# Reshaping a nanobody against glutaredoxin

The target is glutaredoxin from Flavobacteriia.

Target sequence: MKVVLYGKRGHAYSVAFKNYLKCTDVVFEYKDISIDEQASEHTKMLYGGALKVPTLFVNDKVYLTPTTDEFNSIIKELY

Starting nanobody, numbered sequentially along the chain: EVQLLESGGGEVQPGGSLRLSCAASGFTLSYVFLSWYRQAPGKQREWVSEINEAGSIAYAESVKGRFTISRDNAKNTLYLQMSSLRAEDTAVYYCAKYEKVSRRVLELHWGQGTLVTVKP

The predicted pose of the binder on its target:
Amino acid sequence: MKVVLYGKRGHAYSVAFKNYLKCTDVVFEYKDISIDEQASEHTKMLYGGALKVPTLFVNDKVYLTPTTDEFNSIIKELY
Amino acid sequence: EVQLLESGGGEVQPGGSLRLSCAASGFTLSYVFLSWYRQAPGKQREWVSEINEAGSIAYAESVKGRFTISRDNAKNTLYLQMSSLRAEDTAVYYCAKYEKVSRRVLELHWGQGTLVTVKP
Repeated sequence: MKVVLYGKRGHAYSVAFKNYLKCTDVVFEYKDISIDEQASEHTKMLYGGALKVPTLFVNDKVYLTPTTDEFNSIIKELY
Repeated sequence: EVQLLESGGGEVQPGGSLRLSCAASGFTLSYVFLSWYRQAPGKQREWVSEINEAGSIAYAESVKGRFTISRDNAKNTLYLQMSSLRAEDTAVYYCAKYEKVSRRVLELHWGQGTLVTVKP
């Protein structure tokens, strides 16, 4: 199982989702697109040139700017 | 049924070149979001390059200037031209298709992979 969160420092949902994941048993990677050039370029491809966050990768699924309710539902399915 | 079949892997000397192919069946490659990923022994799968529906192309920093992604719509095949190969490029290379599951959810569909070994 692989979980990756793309976020950005100072972005409310990015910070909230990162902190939520830190409080779970879920092993995840966090990448800040403001300093990670590869994650920044990947983000532009996913959003048609825009640098939107957050992006949540769970195994073979990619969730683009999930809402808090969507995020909570996704994380619950991992248990 | 969507299928992706990679080929063209093999052993190569440092500085050498290989062209990887990914034959698609069950869908037409035109205007499809496609990518190459790779997985080195003992490491997680990492993004290498992709071409989106509009034809925009991006590369991971580690391969910029050395790898070229392209597609041939007539042959329904995605390519990765690799040059100036280095030992760190040794990995199993996977072709992948992004499928839109809903407006804000994508799913990756993978090929079986093809091994590239750059001999020291």

Every structure and binding outcome here is a computer prediction, with nothing measured in the lab.

## 1. N52K + L106Y

Problem: The binder's Asn52, in CDR2, rests on target Met45, while its Leu106, in CDR3, lies against target Val62 and Leu64. What do larger side chains do?

Solution: The mutant ranks lower, so the starting design stays. Lys52 adds a hydrogen bond to the target's Met45 backbone, but Tyr106 loses target Leu64, which may outweigh that gain.

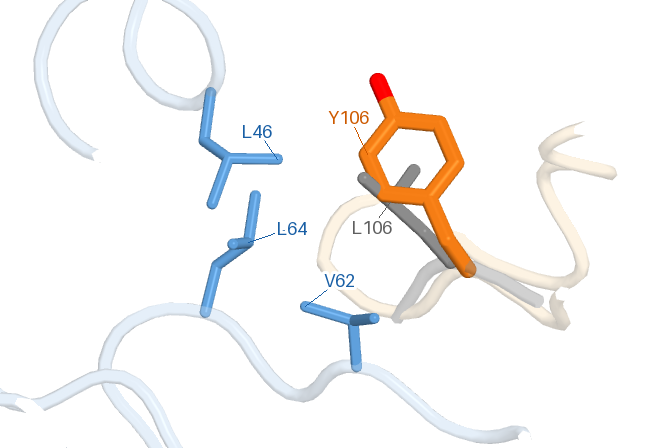
L106Y, with the old side chain gray, the new one orange, and target Leu46, Val62 and Leu64 blue. In every panel, a dashed line is a polar contact in that particular model; the text counts only contacts that most of the models share.

## 2. V32S + F33W

Problem: In CDR1, Val32 has no lasting target contact, and Phe33 touches target Met45 and Leu46. How do serine and tryptophan fare?

Solution: The modelled interaction gets stronger, and both swaps carry forward. Trp33 keeps only target Leu46, but binder Trp47, Glu61 and Leu108 gain contacts, perhaps reflecting a better overall fit. Neither swap can be credited alone.

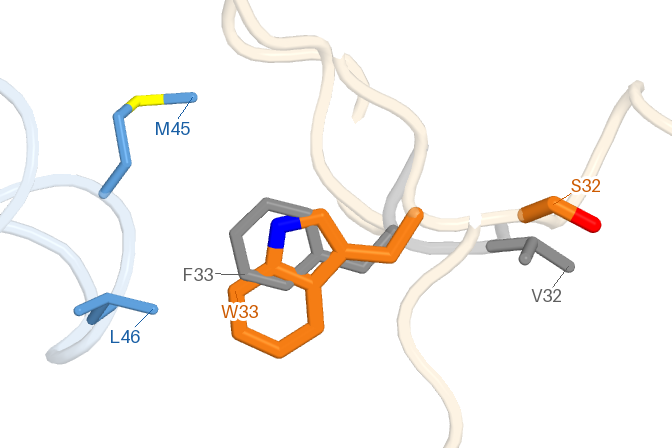
V32S + F33W with target Met45 and Leu46.

## 3. N52V + Y98Q

Problem: Binder Asn52 touches target Met45, and CDR3's Tyr98 hydrogen-bonds to target His42 while leaning on Leu46. Can valine and glutamine stand in?

Solution: The pair scores below the best design so far. Both new residues only graze the target, and the His42 bond disappears, suggesting a looser fit against this helix.

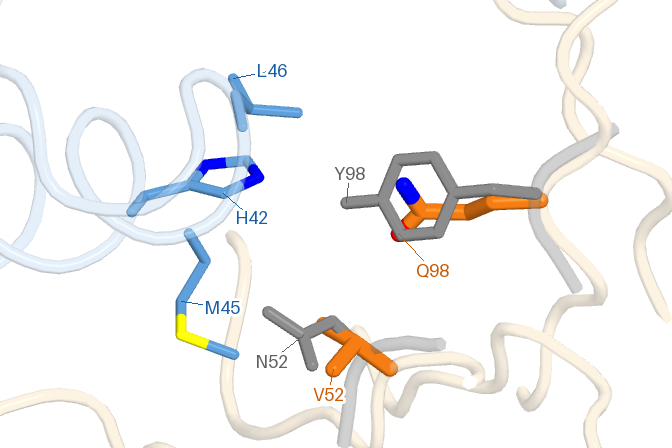
N52V + Y98Q with target His42, Met45 and Leu46.

## 4. E50L + R104Q

Problem: CDR2's Glu50 touches target Met45. CDR3's Arg104 hydrogen-bonds to the target backbone at Leu64 and Thr65 and forms a salt bridge with Glu70. What if both become neutral?

Solution: The modelled interaction gets much weaker. Leu50 still touches target Met45 and Gln104 keeps the backbone bonds, so the lost salt bridge and lost packing against target Leu64 are likely causes.

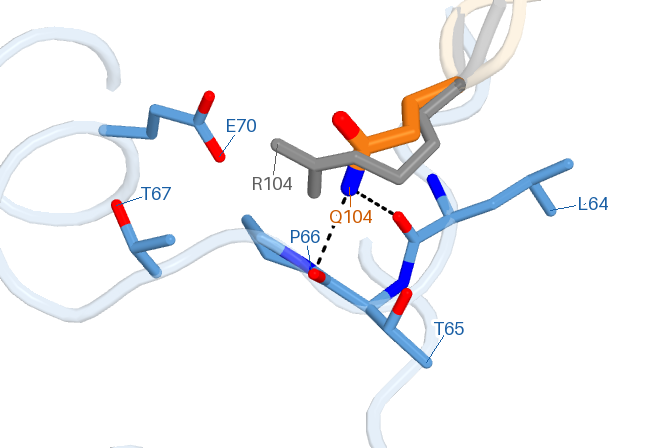
R104Q with target Leu64, Thr65, Pro66, Thr67 and Glu70.

## 5. R104F + V105Y

Problem: Binder Arg104 pairs with target Glu70, and its neighbour Val105 meets target Tyr63. Do aromatic rings suit this stretch?

Solution: The mutant ranks far lower. Tyr105 adds contact with target Lys61, but position 104 keeps only its main-chain bond. Phenylalanine's lack of polar groups probably matters.

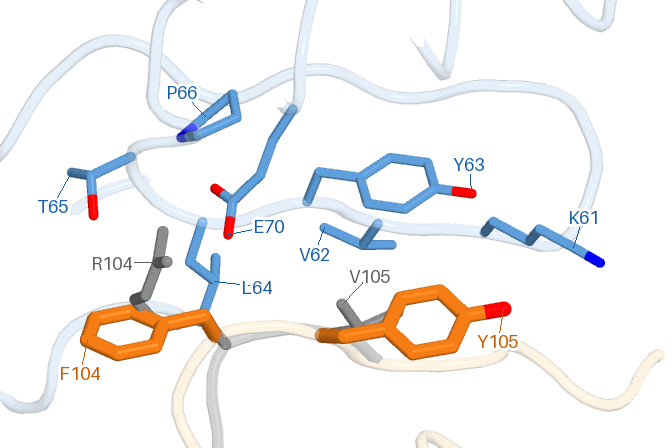
R104F + V105Y with target Lys61 through Pro66 and Glu70.

## 6. W33V + L106I

Problem: Binder Trp33 covers target Leu46, and binder Leu106 spans target Val62 and Leu64. Will beta-branched side chains serve?

Solution: The swaps are predicted to be harmful. Val33 has no lasting contact and Ile106 loses target Leu64, so reach and shape seem to matter alongside hydrophobicity.

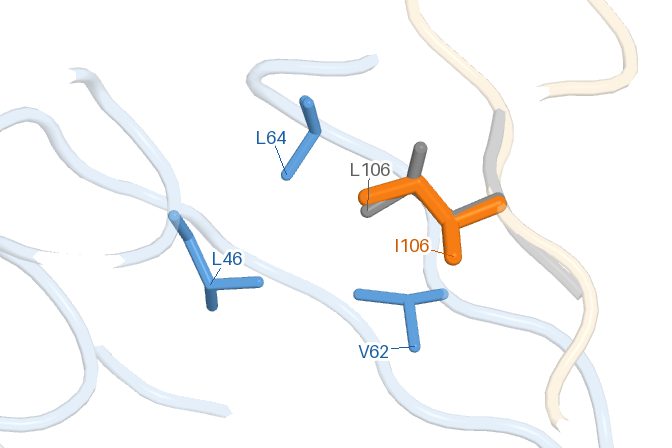
L106I with target Leu46, Val62 and Leu64.

## 7. E50Y + I57V

Problem: In CDR2, Glu50 lies against target Met45, which Ile57 only brushes. What do tyrosine and valine change?

Solution: This mutant ranks lower. Tyr50 retains target Met45, but binder Asn52 loses it, and binder Trp47 loses its bond to target Gln38. The ring may displace its neighbours.

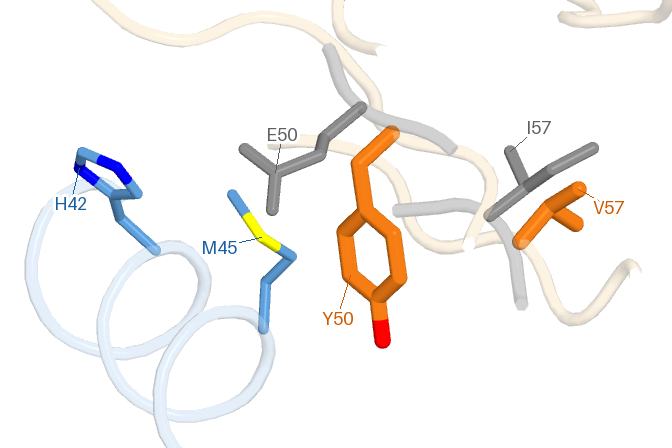
E50Y + I57V with target His42 and Met45.

## 8. N52T + I57T

Problem: Target Met45 is in contact with binder Asn52 and, faintly, Ile57. How does threonine do at both positions?

Solution: The modelled interaction weakens. Both threonines merely skim target Met45, and binder Trp47 loses its bond to target Gln38, suggesting a poorer seat on the helix.

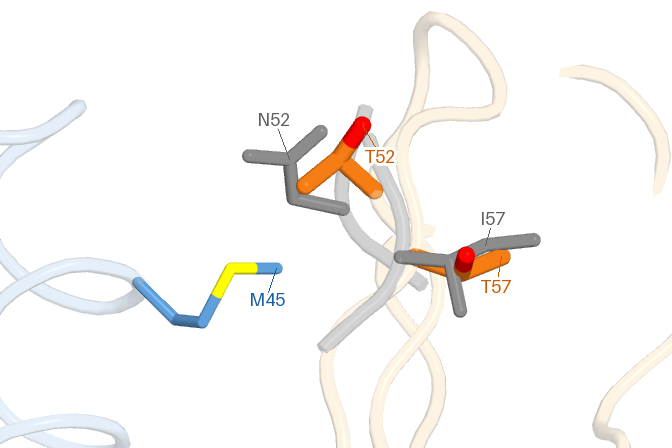
N52T + I57T with target Met45.

## 9. Y59D + L106N

Problem: CDR2's Tyr59 grazes target Glu41, while binder Leu106 rests on target Val62 and Leu64. What happens with small polar replacements?

Solution: The pair scores far below the best design so far. The binder cannot be placed reliably, so no contacts are available to explain the result.

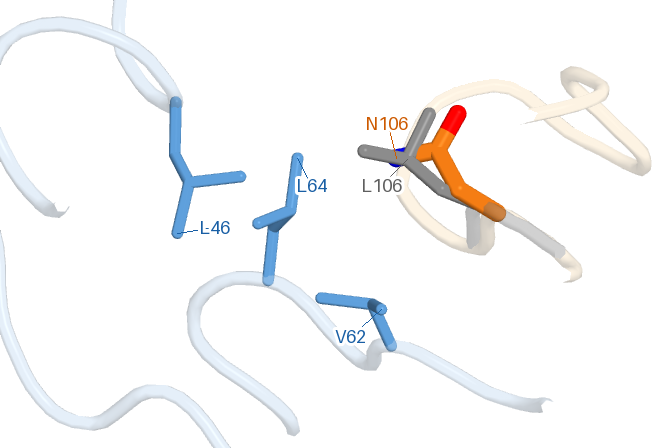
L106N with target Leu46, Val62 and Leu64.

## 10. Y59H + K100R

Problem: Binder Tyr59 hardly reaches target Glu41, and CDR3's Lys100 has no consistent target partner. Do histidine and arginine make a difference?

Solution: The mutant ranks higher and becomes the best design so far. His59 makes no lasting contact and Arg100 just brushes target Leu64. The benefit may be indirect, since binder Asn52 gains a hydrogen bond to the target's Met45 backbone.

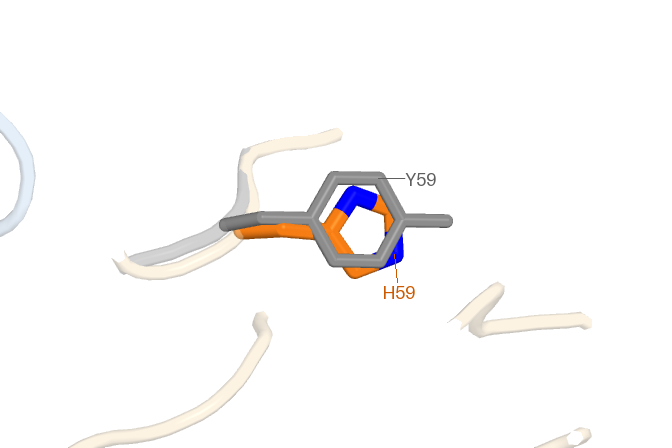
Y59H, with no target residue near enough to draw.

## 11. N52T + A58V

Problem: CDR2's Asn52 and Ala58 both touch target Met45, with Asn52 also bonding to its backbone. How do threonine and valine compare?

Solution: They are predicted to be very harmful. Val58 keeps its contact, but Thr52 loses the hydrogen bond and binder Ser56 slips off target Met45. Branching near the backbone may crowd this loop.

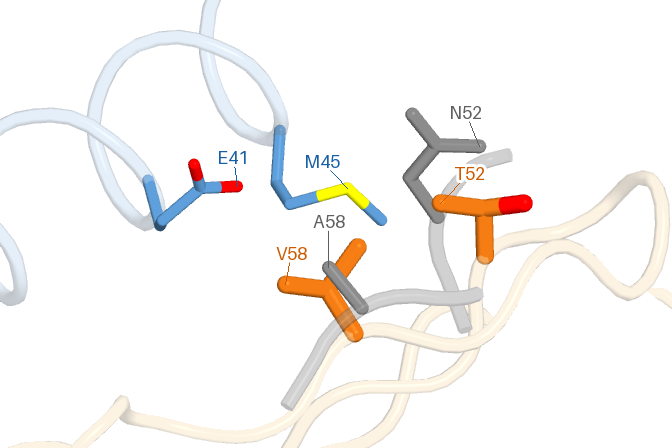
N52T + A58V with target Glu41 and Met45.

## 12. L106Q + E107D

Problem: In CDR3, Leu106 meets target Val62 and Leu64, and Glu107 lies along target Asp60 and Lys61. What do glutamine and aspartate bring?

Solution: The modelled interaction gets far weaker. Asp107 forms a salt bridge with target Lys61, but Gln106 keeps only its backbone bond. The charge pair apparently cannot offset the lost hydrophobic packing and hydrogen bonds lost elsewhere.

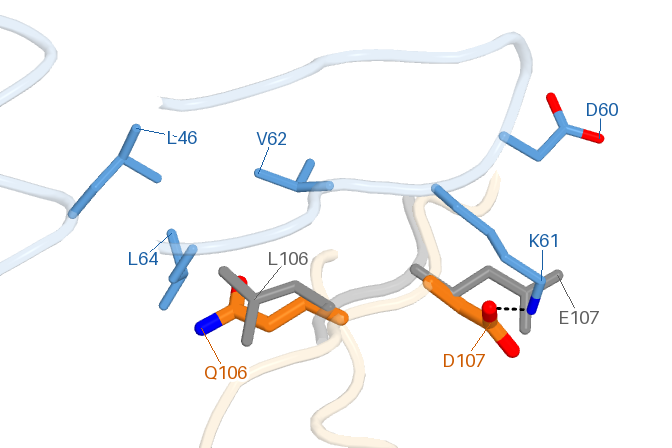
L106Q + E107D with target Leu46, Asp60, Lys61, Val62 and Leu64.

## 13. I57R + R104Y

Problem: Binder Ile57 skims target Met45, while binder Arg104 engages target Leu64, Thr65 and Glu70. What follows from arginine at 57 and tyrosine at 104?

Solution: The mutant ranks much lower. Arg57 stays peripheral, and Tyr104 holds target Leu64 but loses Thr65 and Glu70, again pointing to Arg104's polar contacts.

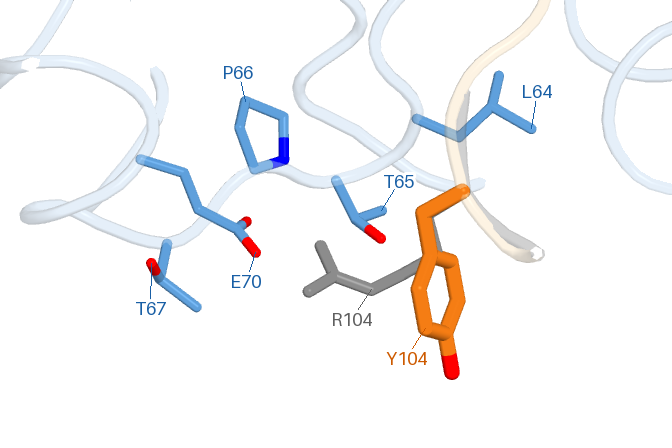
R104Y with target Leu64, Thr65, Pro66, Thr67 and Glu70.

## 14. W33M + I51M

Problem: Binder Trp33 sits on target Leu46, and CDR2's Ile51 scarcely meets target Met45. Does flexible methionine fit these sites?

Solution: The result is inferior by the score. Both methionines make only glancing contact, and binder Asn52 loses its hydrogen bond. Tryptophan's broad ring may help steady this region.

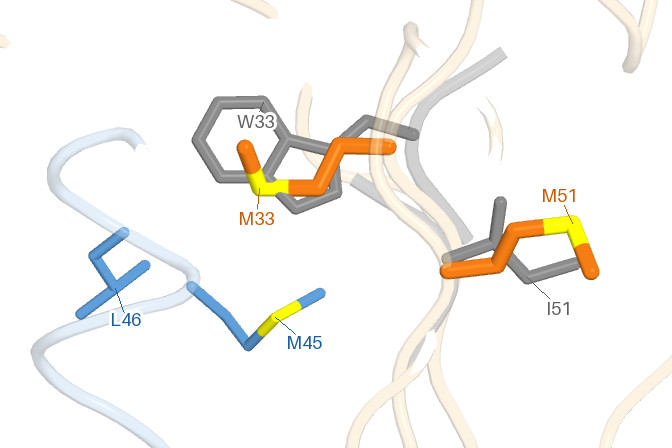
W33M + I51M with target Met45 and Leu46.

## 15. E50L + N52L

Problem: The binder's polar Glu50 and Asn52 both touch the target's hydrophobic Met45. How does leucine fare in their place?

Solution: It ranks far lower. Both leucines touch target Met45, but the bond to its backbone goes, as does binder Tyr37's bond to target His42. Hydrophobic contact alone seems insufficient.

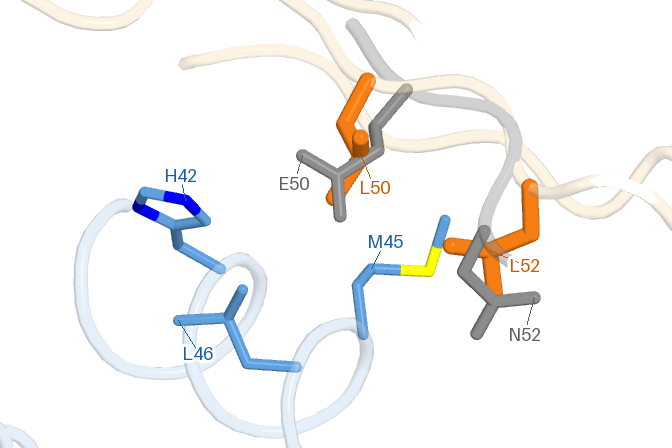
E50L + N52L with target His42, Met45 and Leu46.

## 16. R104N + L106V

Problem: Binder Arg104 reaches target Glu70, and binder Leu106 covers target Val62 and Leu64. What if both are shortened?

Solution: The modelled interaction gets weaker. Val106 loses its side-chain packing, while Asn104 replaces the salt bridge with a hydrogen bond to target Glu70. That bond may explain why the drop is milder than in the earlier Arg104 mutants.

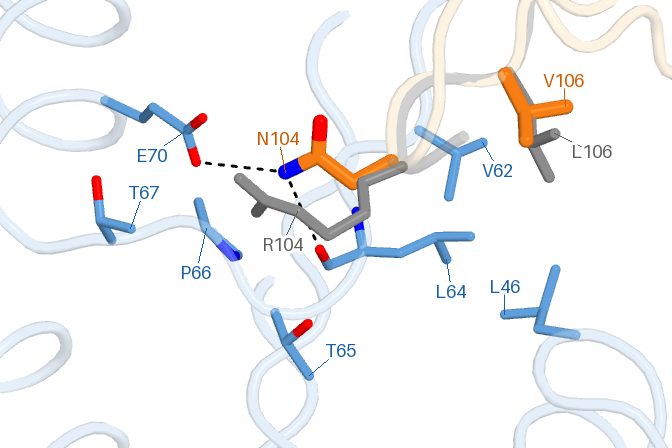
R104N + L106V with target residues including Val62, Leu64, Thr65 and Glu70.

## 17. I51F + Y98G

Problem: Binder Ile51 grazes target Met45, while binder Tyr98 engages target His42 and Leu46. What comes of adding one ring and removing another?

Solution: The pair is predicted to be very harmful. Phe51 remains marginal and Gly98 makes no lasting contact. Binder Tyr37, Leu106 and Glu107 also lose contacts, so Tyr98 may support its surroundings.

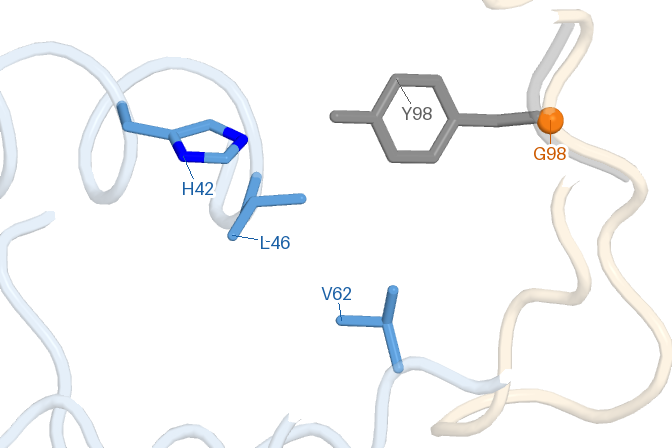
Y98G with target His42, Leu46 and Val62.

## 18. W33N + I57Y

Problem: Binder Trp33 leans on target Leu46, and binder Ile57 brushes target Met45. Can the aromatic bulk move from 33 to 57?

Solution: This mutant scores far below the best design so far. Both new residues only skim target Met45. Uncovering target Leu46 probably contributes, along with hydrogen bonds lost elsewhere.

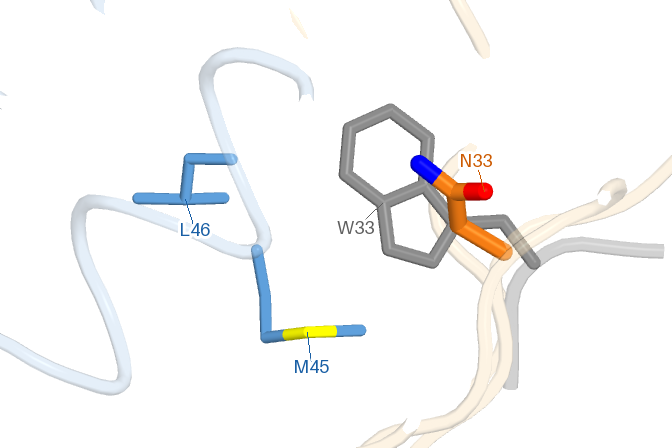
W33N with target Met45 and Leu46.

## 19. A58G + V101L

Problem: Binder Ala58 touches target Met45, while CDR3's Val101 has no stable target contact. What if the first shrinks and the second grows?

Solution: The mutant ranks higher, and both swaps are kept. Gly58 only grazes target Met45, but Leu101 reaches target Lys61, which also gains a salt bridge with binder Glu107. Engaging both the lysine's hydrocarbon stem and its charge may explain the gain, though neither swap is tested alone.

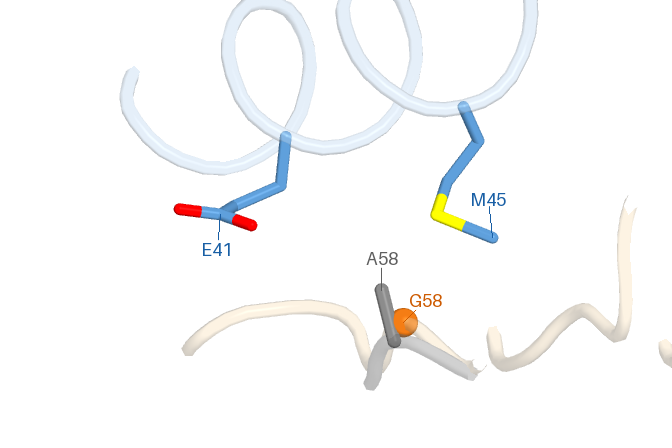
A58G with target Glu41 and Met45.

## What this target wants

The best design overall carries V32S + F33W + A58G + Y59H + K100R + V101L, and its modelled interaction is far stronger than the starting design's.

Final sequence: EVQLLESGGGEVQPGGSLRLSCAASGFTLSYSWLSWYRQAPGKQREWVSEINEAGSIGHAESVKGRFTISRDNAKNTLYLQMSSLRAEDTAVYYCAKYERLSRRVLELHWGQGTLVTVKP

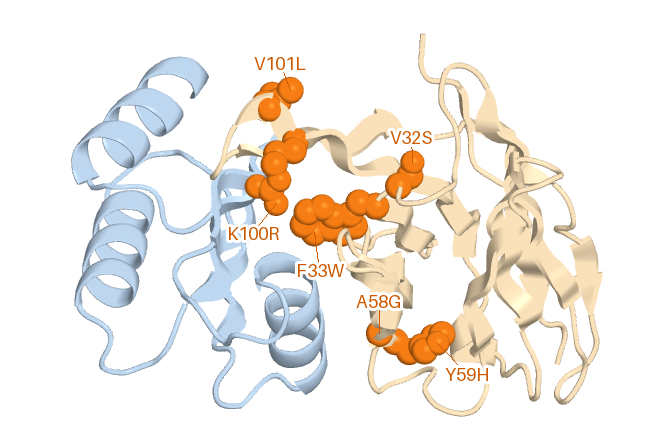
The final complex, with the target pale blue, the binder pale orange and the changed side chains as orange spheres.

The predictions favor a CDR3 whose backbone at 104, 106 and 108 pairs with target Leu64, Val62 and Asp60. They prefer arginine at 104 for target Glu70 and leucine at 106 to span target Val62 and Leu64. In the best design, binder Leu101 and Glu107 also meet target Lys61.

Against the target's helix, they favor a large aromatic at binder position 33 for target Leu46, tyrosine at 98 for target His42 and Leu46, and binder Glu50 and Asn52 around target Met45, with a small residue at 58. Framework Trp47 lies along the same helix.

The swaps to avoid, by these predictions, remove Arg104's charge, reshape Leu106 or make it polar, strip the rings from 33 or 98, or make 50 and 52 hydrophobic. Because the swaps come in pairs, each single-position preference remains an inference.